Scientist: The target is RNA polymerase sigma-70 factor from Lewinellaceae.

Target sequence: MDLKEQFHLQQFAKGDKKSFVYLHERYQSKVYYYCLKFVGNREVAEEITSDVFVKLWQKREELRDDITVSGLLFKITRDYALSYLRQVARNADLKKAFIESYFNALNNPVEEQIYLKEGMAIAKRAIDTLPPKCRQVFRLRYLDGLSLSQIAEELHISTNTVQNHLQKGTRIVRGYLQEHSDLVFSILLIQMW

Starting nanobody, numbered sequentially: QVKLEESGGGLVQAGGSLRLSCAASGSTSGIRYTGWFRQAPGKEREFVADINLRGDITYYADSVKGRFTIYRDNYKNTVYLQMNSLKPEDTAVYYCNAEILPQAIDYWGQGTQVTVSS

Computed backbone of the complex, before any changes:
């Protein structure tokens, strides 16, 4: 962690608005592009990015030496992106429009449609081949939107065990998706819901 | 790609003043913050002061608030640190830092020695 960021984090935790502006300048683009990989819509990514920084401000007193601001920001971003994707999945017209917007934006739509269909088929096979406990944790986390502690309570295991299953399952699925975008992962989630 | 040249260091008696300068040259268009760090012998490098590109937002370490003033001259592409009421504990090598955002790339000067005698 660099010394300038350390200074601004300390001041931010005390409520300094100037240090919040610094953190926003440093991380806004990273949060935006991370979000965009999952939601695929610039206006939605912009709105979520704004909400992420509002949430960071609200959580400012929770920043500690063992929690990085980047880790917290990306966690908040992921939670909001997944919440948005669940809204899309619950509305058939929104789901269809979400999927179609990616195909319509392609410069070579035939080749890219084949590429996306291949990635989705690969991801489905990867999920189907996950060890049973990893698959269960993966579905609870990404399909049902449960936190690690909620999954641990549901399955009567430790949060560390949940984290290990999630890391393993995610690594396997992402390994299968090597050259495919995180967009394929988002579309897979929407279709499985 | 960015070069920072510090000047203005030296020896001064306690209670005295010095002004440090940091002139930036090269590919400077992405610099969003320019400021100062210092490192005393046997201690870790610490933040002193920072100023944004517009010059309207400044930050100071608690140890220098009220004594040090950071400001810039965008025509000369130079950032200044006015150090007043200097104390022996201000003795350190002072480093200019320029930060390019959002990439978070840092450039450093070679440092200038400030020595405050009792």
């Amino acid at each position: 962690m660099d010394l300038k960021e350390q200074f601004h984090l300390q001041q931010f935790a005390k409520g300094d608005k100037k240090s919040f502006v610094y953190l926003h300048e440093r991380y806004q683009s990273k949060v935006y592009y991370y979000c965009l990989k999952f939601v695929g819509n610039r206006e939605v990514a912009e709105e979520i990015t704004s909400d992420v920084f509002v949430k960071l401000w609200q959580k400012r007193e929770e920043l500690r030496d063992d929690i990085t601001v980047s880790g917290l920001l990306f966690k908040i971003t992921r939670d909001y992106a997944l919440s948005y994707l669940r809204q899309v999945a619950r509305n058939a017209d929104l789901k269809k429009a979400f999927i179609e917007s990616y195909f319509n934006a392609l410069n070579n739509p035939v080749e890219e449609q084949i590429y996306l269909k291949e990635g989705m088929a690969i991801a489905k096979r990867a999920i189907d081949t996950l060890p049973p406990k990893c698959r269960q944790v993966f579905r609870l986390r990404y399909l049902d939107g449960l936190s690690l502690s909620q999954i641990a309570e549901e399955l009567h295991i430790s949060t560390n065990t949940v984290q290990n299953h999630l890391q393993k399952g995610t690594r396997i699925v992402r390994g299968y998706l090597q050259e495919h975008s995180d967009l394929v992962f988002s579309i897979l989630l929407i279709q499985m819901w | 790609q960015v070069k920072l040249e510090e000047s203005g260091g030296g020896l001064v008696q306690a209670g005295g003043s010095l002004r440090l300068s940091c002139a930036a040259s090269g590919s400077t268009s992405g610099i969003r913050y320019t400021g100062w760090f210092r490192q005393a012998p046997g201690k870790e490098r610490e933040f002193v002061a920072d100023i944004n590109l517009r010059g309207d937002i400044t930050y100071y370490a608690d140890s220098v608030k009220g004594r040090f003033t950071i400001y810039r001259d965008n025509y000369k592409n130079t950032v200044y640190l006015q150090m007043n009421s200097l104390k022996p504990e201000d003795t350190a090598v002072y480093y200019c830092n320029a930060e390019i955002l959002p990439q978070a790339i840092d450039y450093w000067g070679q440092g200038t020695q400030v020595t405050v005698s009792s």

All structures and binding changes here are computed, and none is confirmed by measurement.

What does the nanobody variant Y33E/Y59V do?

Colleague: In CDR1, Tyr33 packs against target Tyr22 and Glu25, hydrogen-bonding to the latter. In CDR2, Tyr59 lies against target Phe7, His8 and Lys18. The pair is predicted to weaken binding, and no reliable pose emerges. Losing both rings probably costs packing, and Glu33 may repel Glu25.

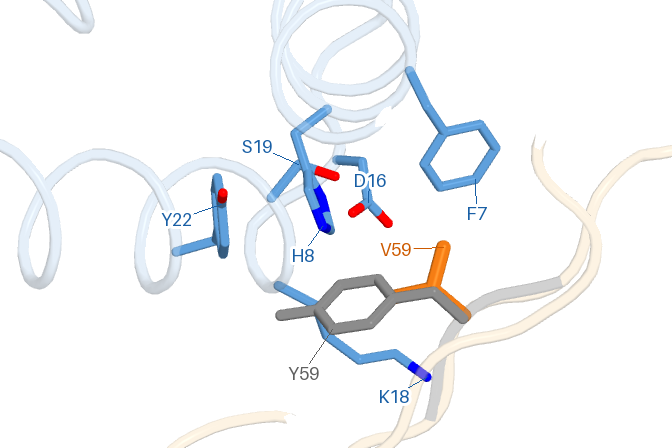
Y59V overlaid on the earlier pose near target Phe7, His8 and Lys18, with the old side chain gray, the new orange and target residues blue. Dashes in these pictures mark polar contacts in a single prediction; the text counts only contacts that most of the models share.

Scientist: What about L101S/A104P in CDR3?

Colleague: Leu101 rests on target Tyr22, Glu25 and Arg26, while Ala104 grazes Arg26. Predicted affinity is lower, with no dependable placement. Serine may be too small, or proline may distort the loop.

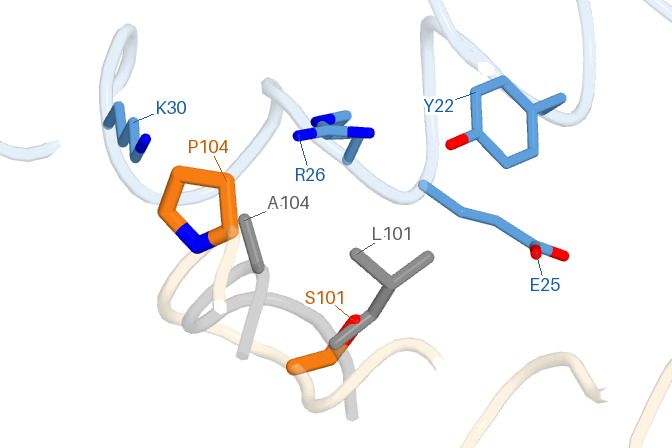
L101S/A104P near target Tyr22, Glu25 and Arg26.

Scientist: And E99D/A104G?

Colleague: Besides Ala104's light contact, this alters CDR3's Glu99, which forms salt bridges with target Lys4 and Arg26 and hydrogen-bonds to Tyr22. The modelled interface deteriorates, leaving the pose uncertain. Aspartate keeps the charge but may lack the reach, and glycine may loosen the loop.

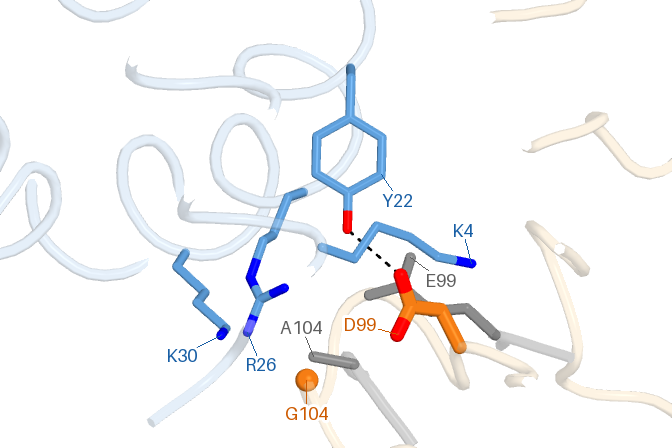
E99D/A104G near target Lys4, Tyr22 and Arg26.

Scientist: How does D50R/Y59F fare?

Colleague: CDR2's Asp50 forms a salt bridge with target Lys4, and Tyr59 hydrogen-bonds to the target's Lys18 backbone. The variant is predicted to impair binding and has no convincing pose. Arginine would put like charges together, while phenylalanine lacks the bonding hydroxyl.

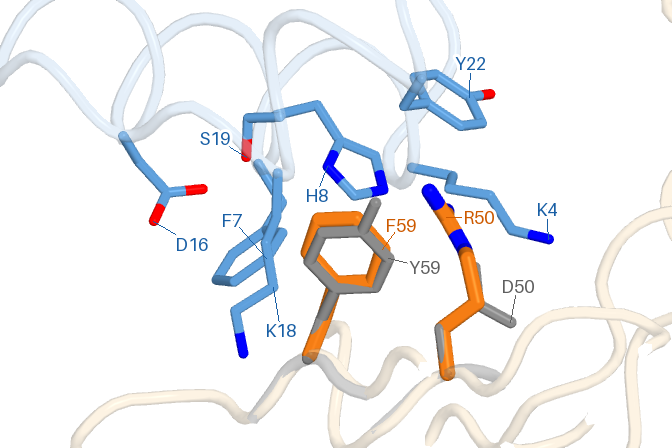
D50R/Y59F overlaid on the earlier pose near target Lys4, Phe7, His8 and Lys18.

Scientist: What happens with Y33F/A104I?

Colleague: Tyr33 hydrogen-bonds to target Glu25, and Ala104 skims target Arg26. Predicted affinity is lower, and the placement is unresolved. The missing hydroxyl could matter, as could isoleucine's bulk.

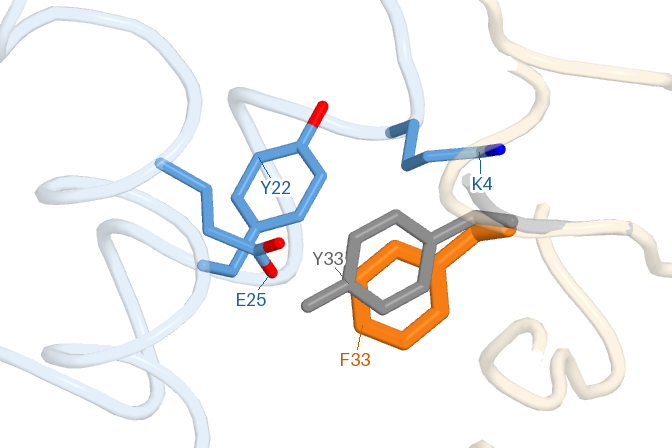
Y33F overlaid on the earlier pose near target Lys4, Tyr22 and Glu25.

Scientist: And Y59W/L101M?

Colleague: Tyr59 covers target Phe7, His8 and Lys18, and Leu101 covers target Tyr22, Glu25 and Arg26. The modelled interface improves, making this the parent sequence. Both new residues keep that packing, and Trp59 hydrogen-bonds to target Asp16 and Ser19 instead of the Lys18 backbone. Asp50 gains a hydrogen bond to target His8, and Arg32 and Ala104 pack more closely, though Glu99 loses its salt bridge to target Lys4. The larger ring and flexible methionine may fit better, but their effects cannot be separated.

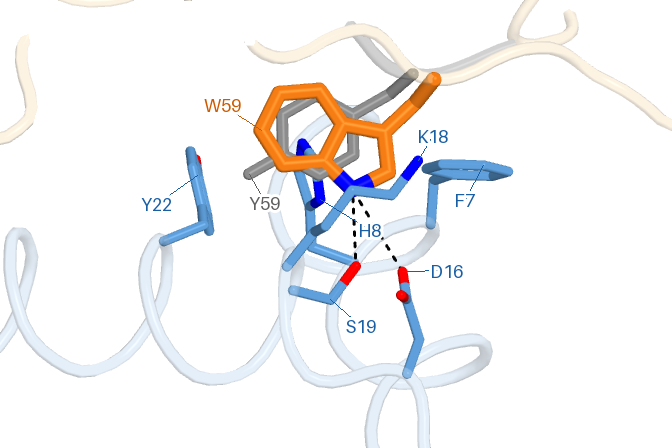
Y59W among target Phe7, His8, Asp16, Lys18 and Ser19.

Scientist: What does R32F/D106T do?

Colleague: CDR1's Arg32 forms a salt bridge with target Glu25, while CDR3's Asp106 sits near the like-charged target Asp2. Predicted affinity is far lower, with no trustworthy pose. Losing the salt bridge may outweigh any relief from repulsion.

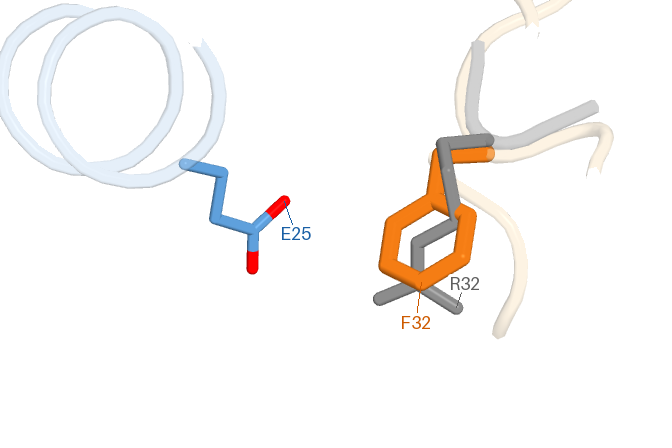
R32F beside target Glu25.

Scientist: And R32E/A104V?

Colleague: Arg32 pairs with target Glu25, and Ala104 now packs against target Arg26. This is predicted to weaken binding greatly, and no clear pose forms. Glu32 would face another acid, and valine may crowd its neighbors.

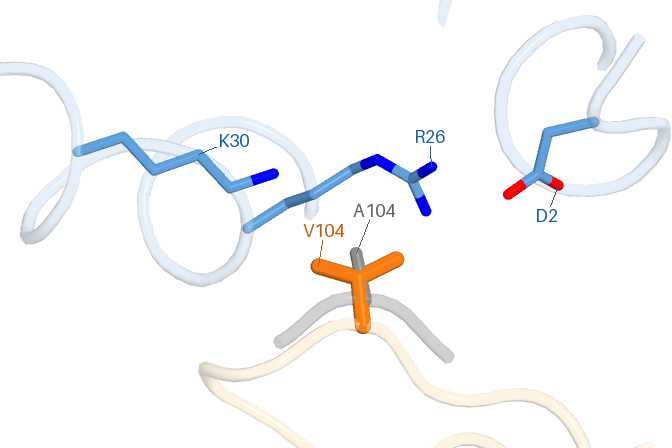
A104V near target Asp2, Arg26 and Lys30.

Scientist: How about Y33W/W59N?

Colleague: Tyr33 contacts target Lys4, Tyr22 and Glu25, and Trp59 spans the target patch around Phe7. The modelled interface deteriorates sharply, without a reliable placement. Asparagine probably covers too little of that patch, while tryptophan may not fit Tyr33's space.

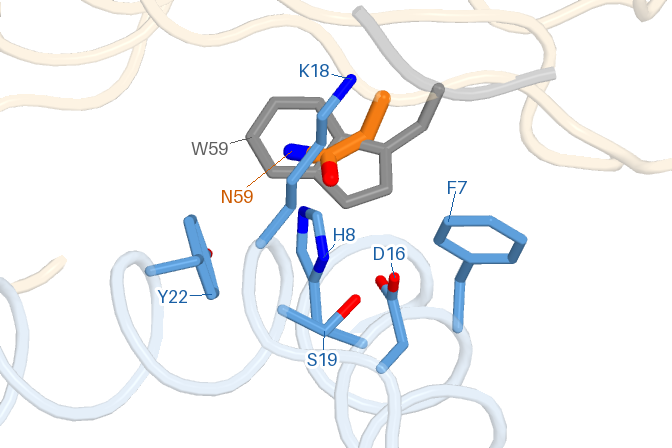
W59N near target Phe7, His8 and Lys18.

Scientist: What comes of R32Y/E99N?

Colleague: Arg32 and Glu99 make salt bridges with target Glu25 and Arg26, respectively. The variant is predicted to impair binding. Tyr32 still packs against Glu25, and Asn99 hydrogen-bonds to target Lys4 and Tyr22, but both bridges vanish, as does Met101's packing on Glu25. Neutral contacts seem a poor exchange for charge pairs.

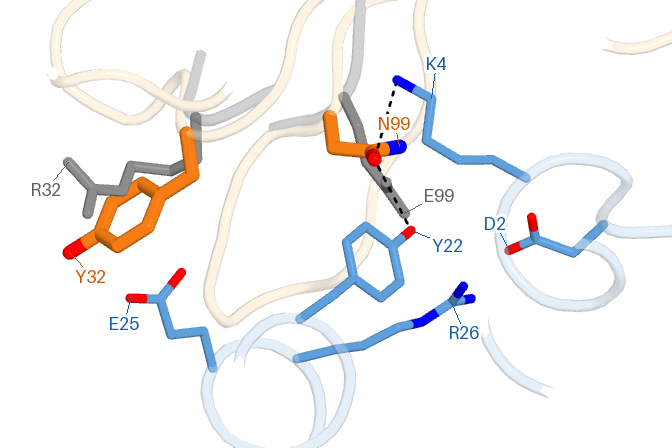
R32Y/E99N near target Lys4, Tyr22, Glu25 and Arg26.

Scientist: And T34M/W59Y?

Colleague: CDR1's Thr34 only brushes target Lys4, while Trp59 combines packing with hydrogen bonds to target Asp16 and Ser19. Predicted affinity is much lower, and the pose is uncertain. Returning to tyrosine may forfeit those bonds, but the starting design tolerates it, so Met34 may also disturb the fit.

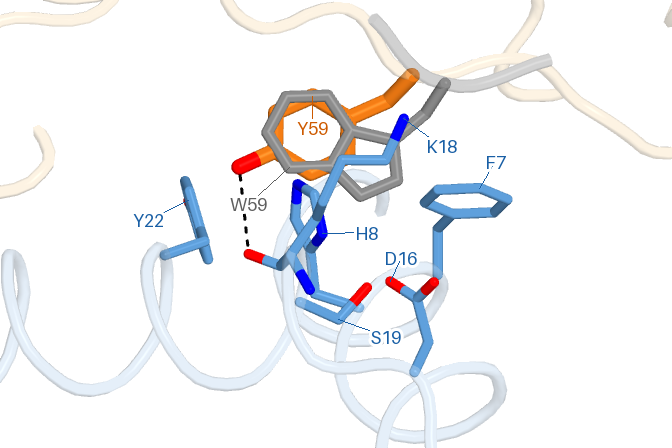
W59Y near target Phe7, His8, Asp16, Lys18 and Ser19.

Scientist: What about Y33L/E99Y?

Colleague: Both original residues touch target Tyr22, with Tyr33 also bonding to target Glu25 and Glu99 to target Arg26. The pair is predicted to impair binding severely, with no credible pose. Leucine cannot offer a side-chain hydrogen bond and tyrosine lacks the charge, which may explain it.

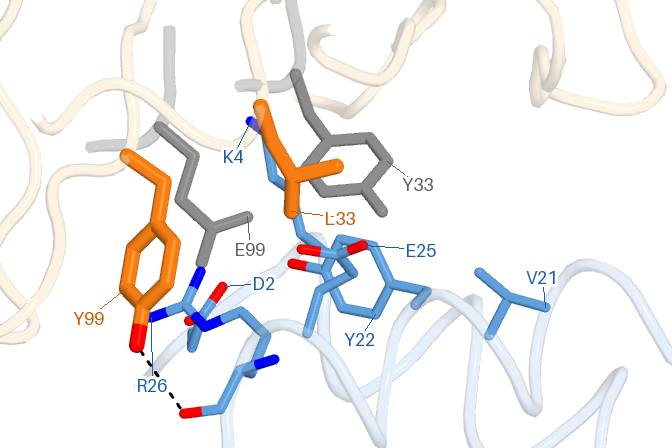
Y33L/E99Y near target Lys4, Tyr22, Glu25 and Arg26.

Scientist: How does G55L/T58Y in CDR2 fare?

Colleague: Gly55 has no persistent target contact, and Thr58 makes a backbone hydrogen bond to target Lys18. The variant is predicted to strengthen binding and becomes the parent sequence. Tyr58 keeps that bond, Leu55 grazes target Val21, and Asn52 gains a hydrogen bond to target Glu25. The new side chains' contacts explain little, so a shift in the loop may be responsible.

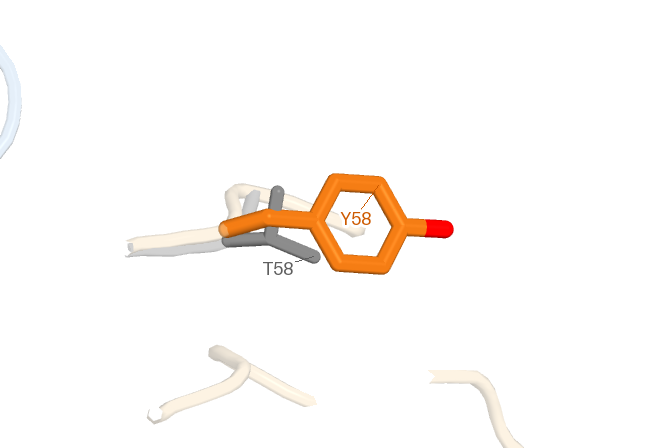
T58Y, with no target residue close enough to be drawn.

Scientist: And I57Y/D106S?

Colleague: CDR2's Ile57 packs against target Lys18, and Asp106 remains near target Asp2. Predicted affinity is higher, so both substitutions enter the parent sequence. Tyr57 reaches target Val21 as well as Lys18, while Ser106 lightly touches Asp2. Broader packing, reduced repulsion or both could account for it.

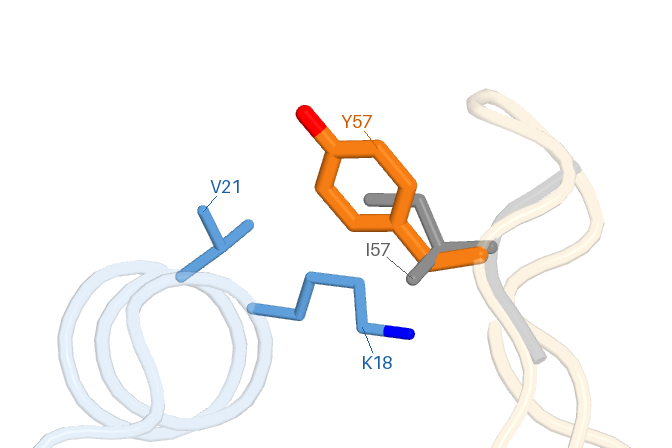
I57Y beside target Lys18 and Val21.

Scientist: What does G35D/R54A do?

Colleague: CDR1's Gly35 hardly contacts target Lys4, and CDR2's Arg54 forms a salt bridge with target Glu25. The modelled interface deteriorates markedly. Asp35 and Glu99 both gain salt bridges to Lys4, but Ala54 has no lasting contact. Asn52's bond and Tyr33's packing with Glu25 disappear, along with Asp50's packing on Lys4. Extra charge pairing at Lys4 apparently cannot offset these losses.

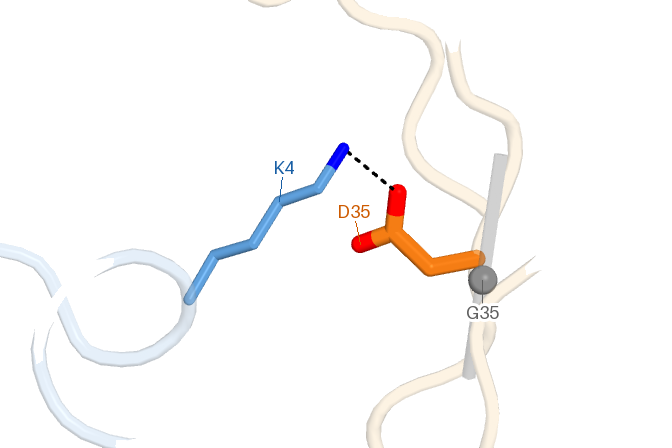
G35D beside target Lys4.

Scientist: And D50E/S106A?

Colleague: Asp50 bonds with target Lys4 and His8, and Ser106 skims target Asp2. This is predicted to weaken binding. Glu50 keeps the same contacts and Glu99 gains a salt bridge to Lys4, but Ala106 loses touch with the target and Asn52 loses its bond to target Glu25. The longer acid may nudge CDR2, though the contacts leave the cause unclear.

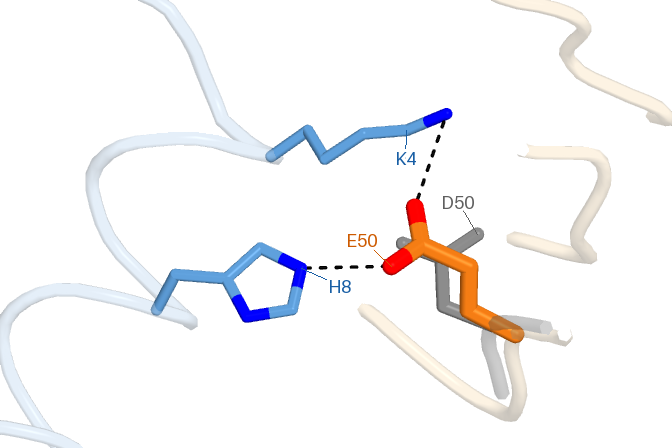
D50E beside target Lys4 and His8.

Scientist: Which design is best overall?

Colleague: The one carrying G55L/I57Y/T58Y/Y59W/L101M/D106S. Its predicted affinity is far higher than the starting design's, with moderate confidence in the modelled interface.

Final sequence: QVKLEESGGGLVQAGGSLRLSCAASGSTSGIRYTGWFRQAPGKEREFVADINLRLDYYWYADSVKGRFTIYRDNYKNTVYLQMNSLKPEDTAVYYCNAEIMPQAISYWGQGTQVTVSS

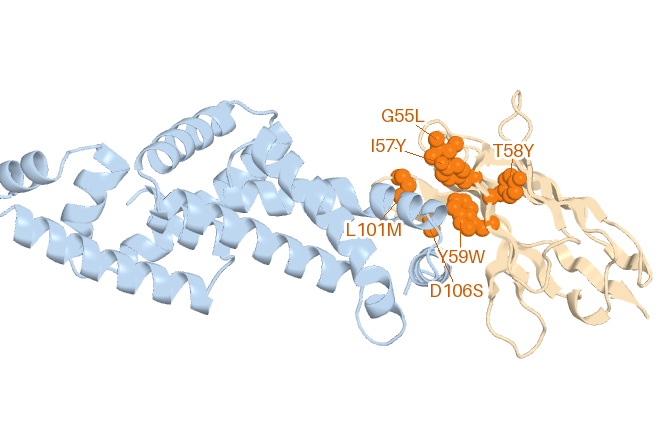
The final complex, with the target pale blue, the nanobody pale orange and side chains that differ from the start as orange spheres.

Scientist: So what does this target want from a binder?

Colleague: The predictions favor complementary charges beside broad packing on its helices. Target Glu25 suits arginines at nanobody positions 32 and 54, with hydrogen bonds from Tyr33 and Asn52. Target Lys4 and Arg26 suit the acids Asp50 and Glu99, respectively. Large aromatics, Tyr57 and Trp59, cover the target's Phe7, His8, Lys18 and Val21, while Met101 lies across Tyr22, Glu25 and Arg26. Framework Phe37, Arg45 and Phe47 add packing around target Leu3, Lys4 and Phe7.

The predictions also favor keeping Ala104 and having neutral serine at 106, near target Asp2. They argue against removing or reversing the paired charges, changing the length of those acids, replacing Tyr33, or shrinking residues 59 and 101. Because every variant pairs its substitutions, each single-position preference remains an inference.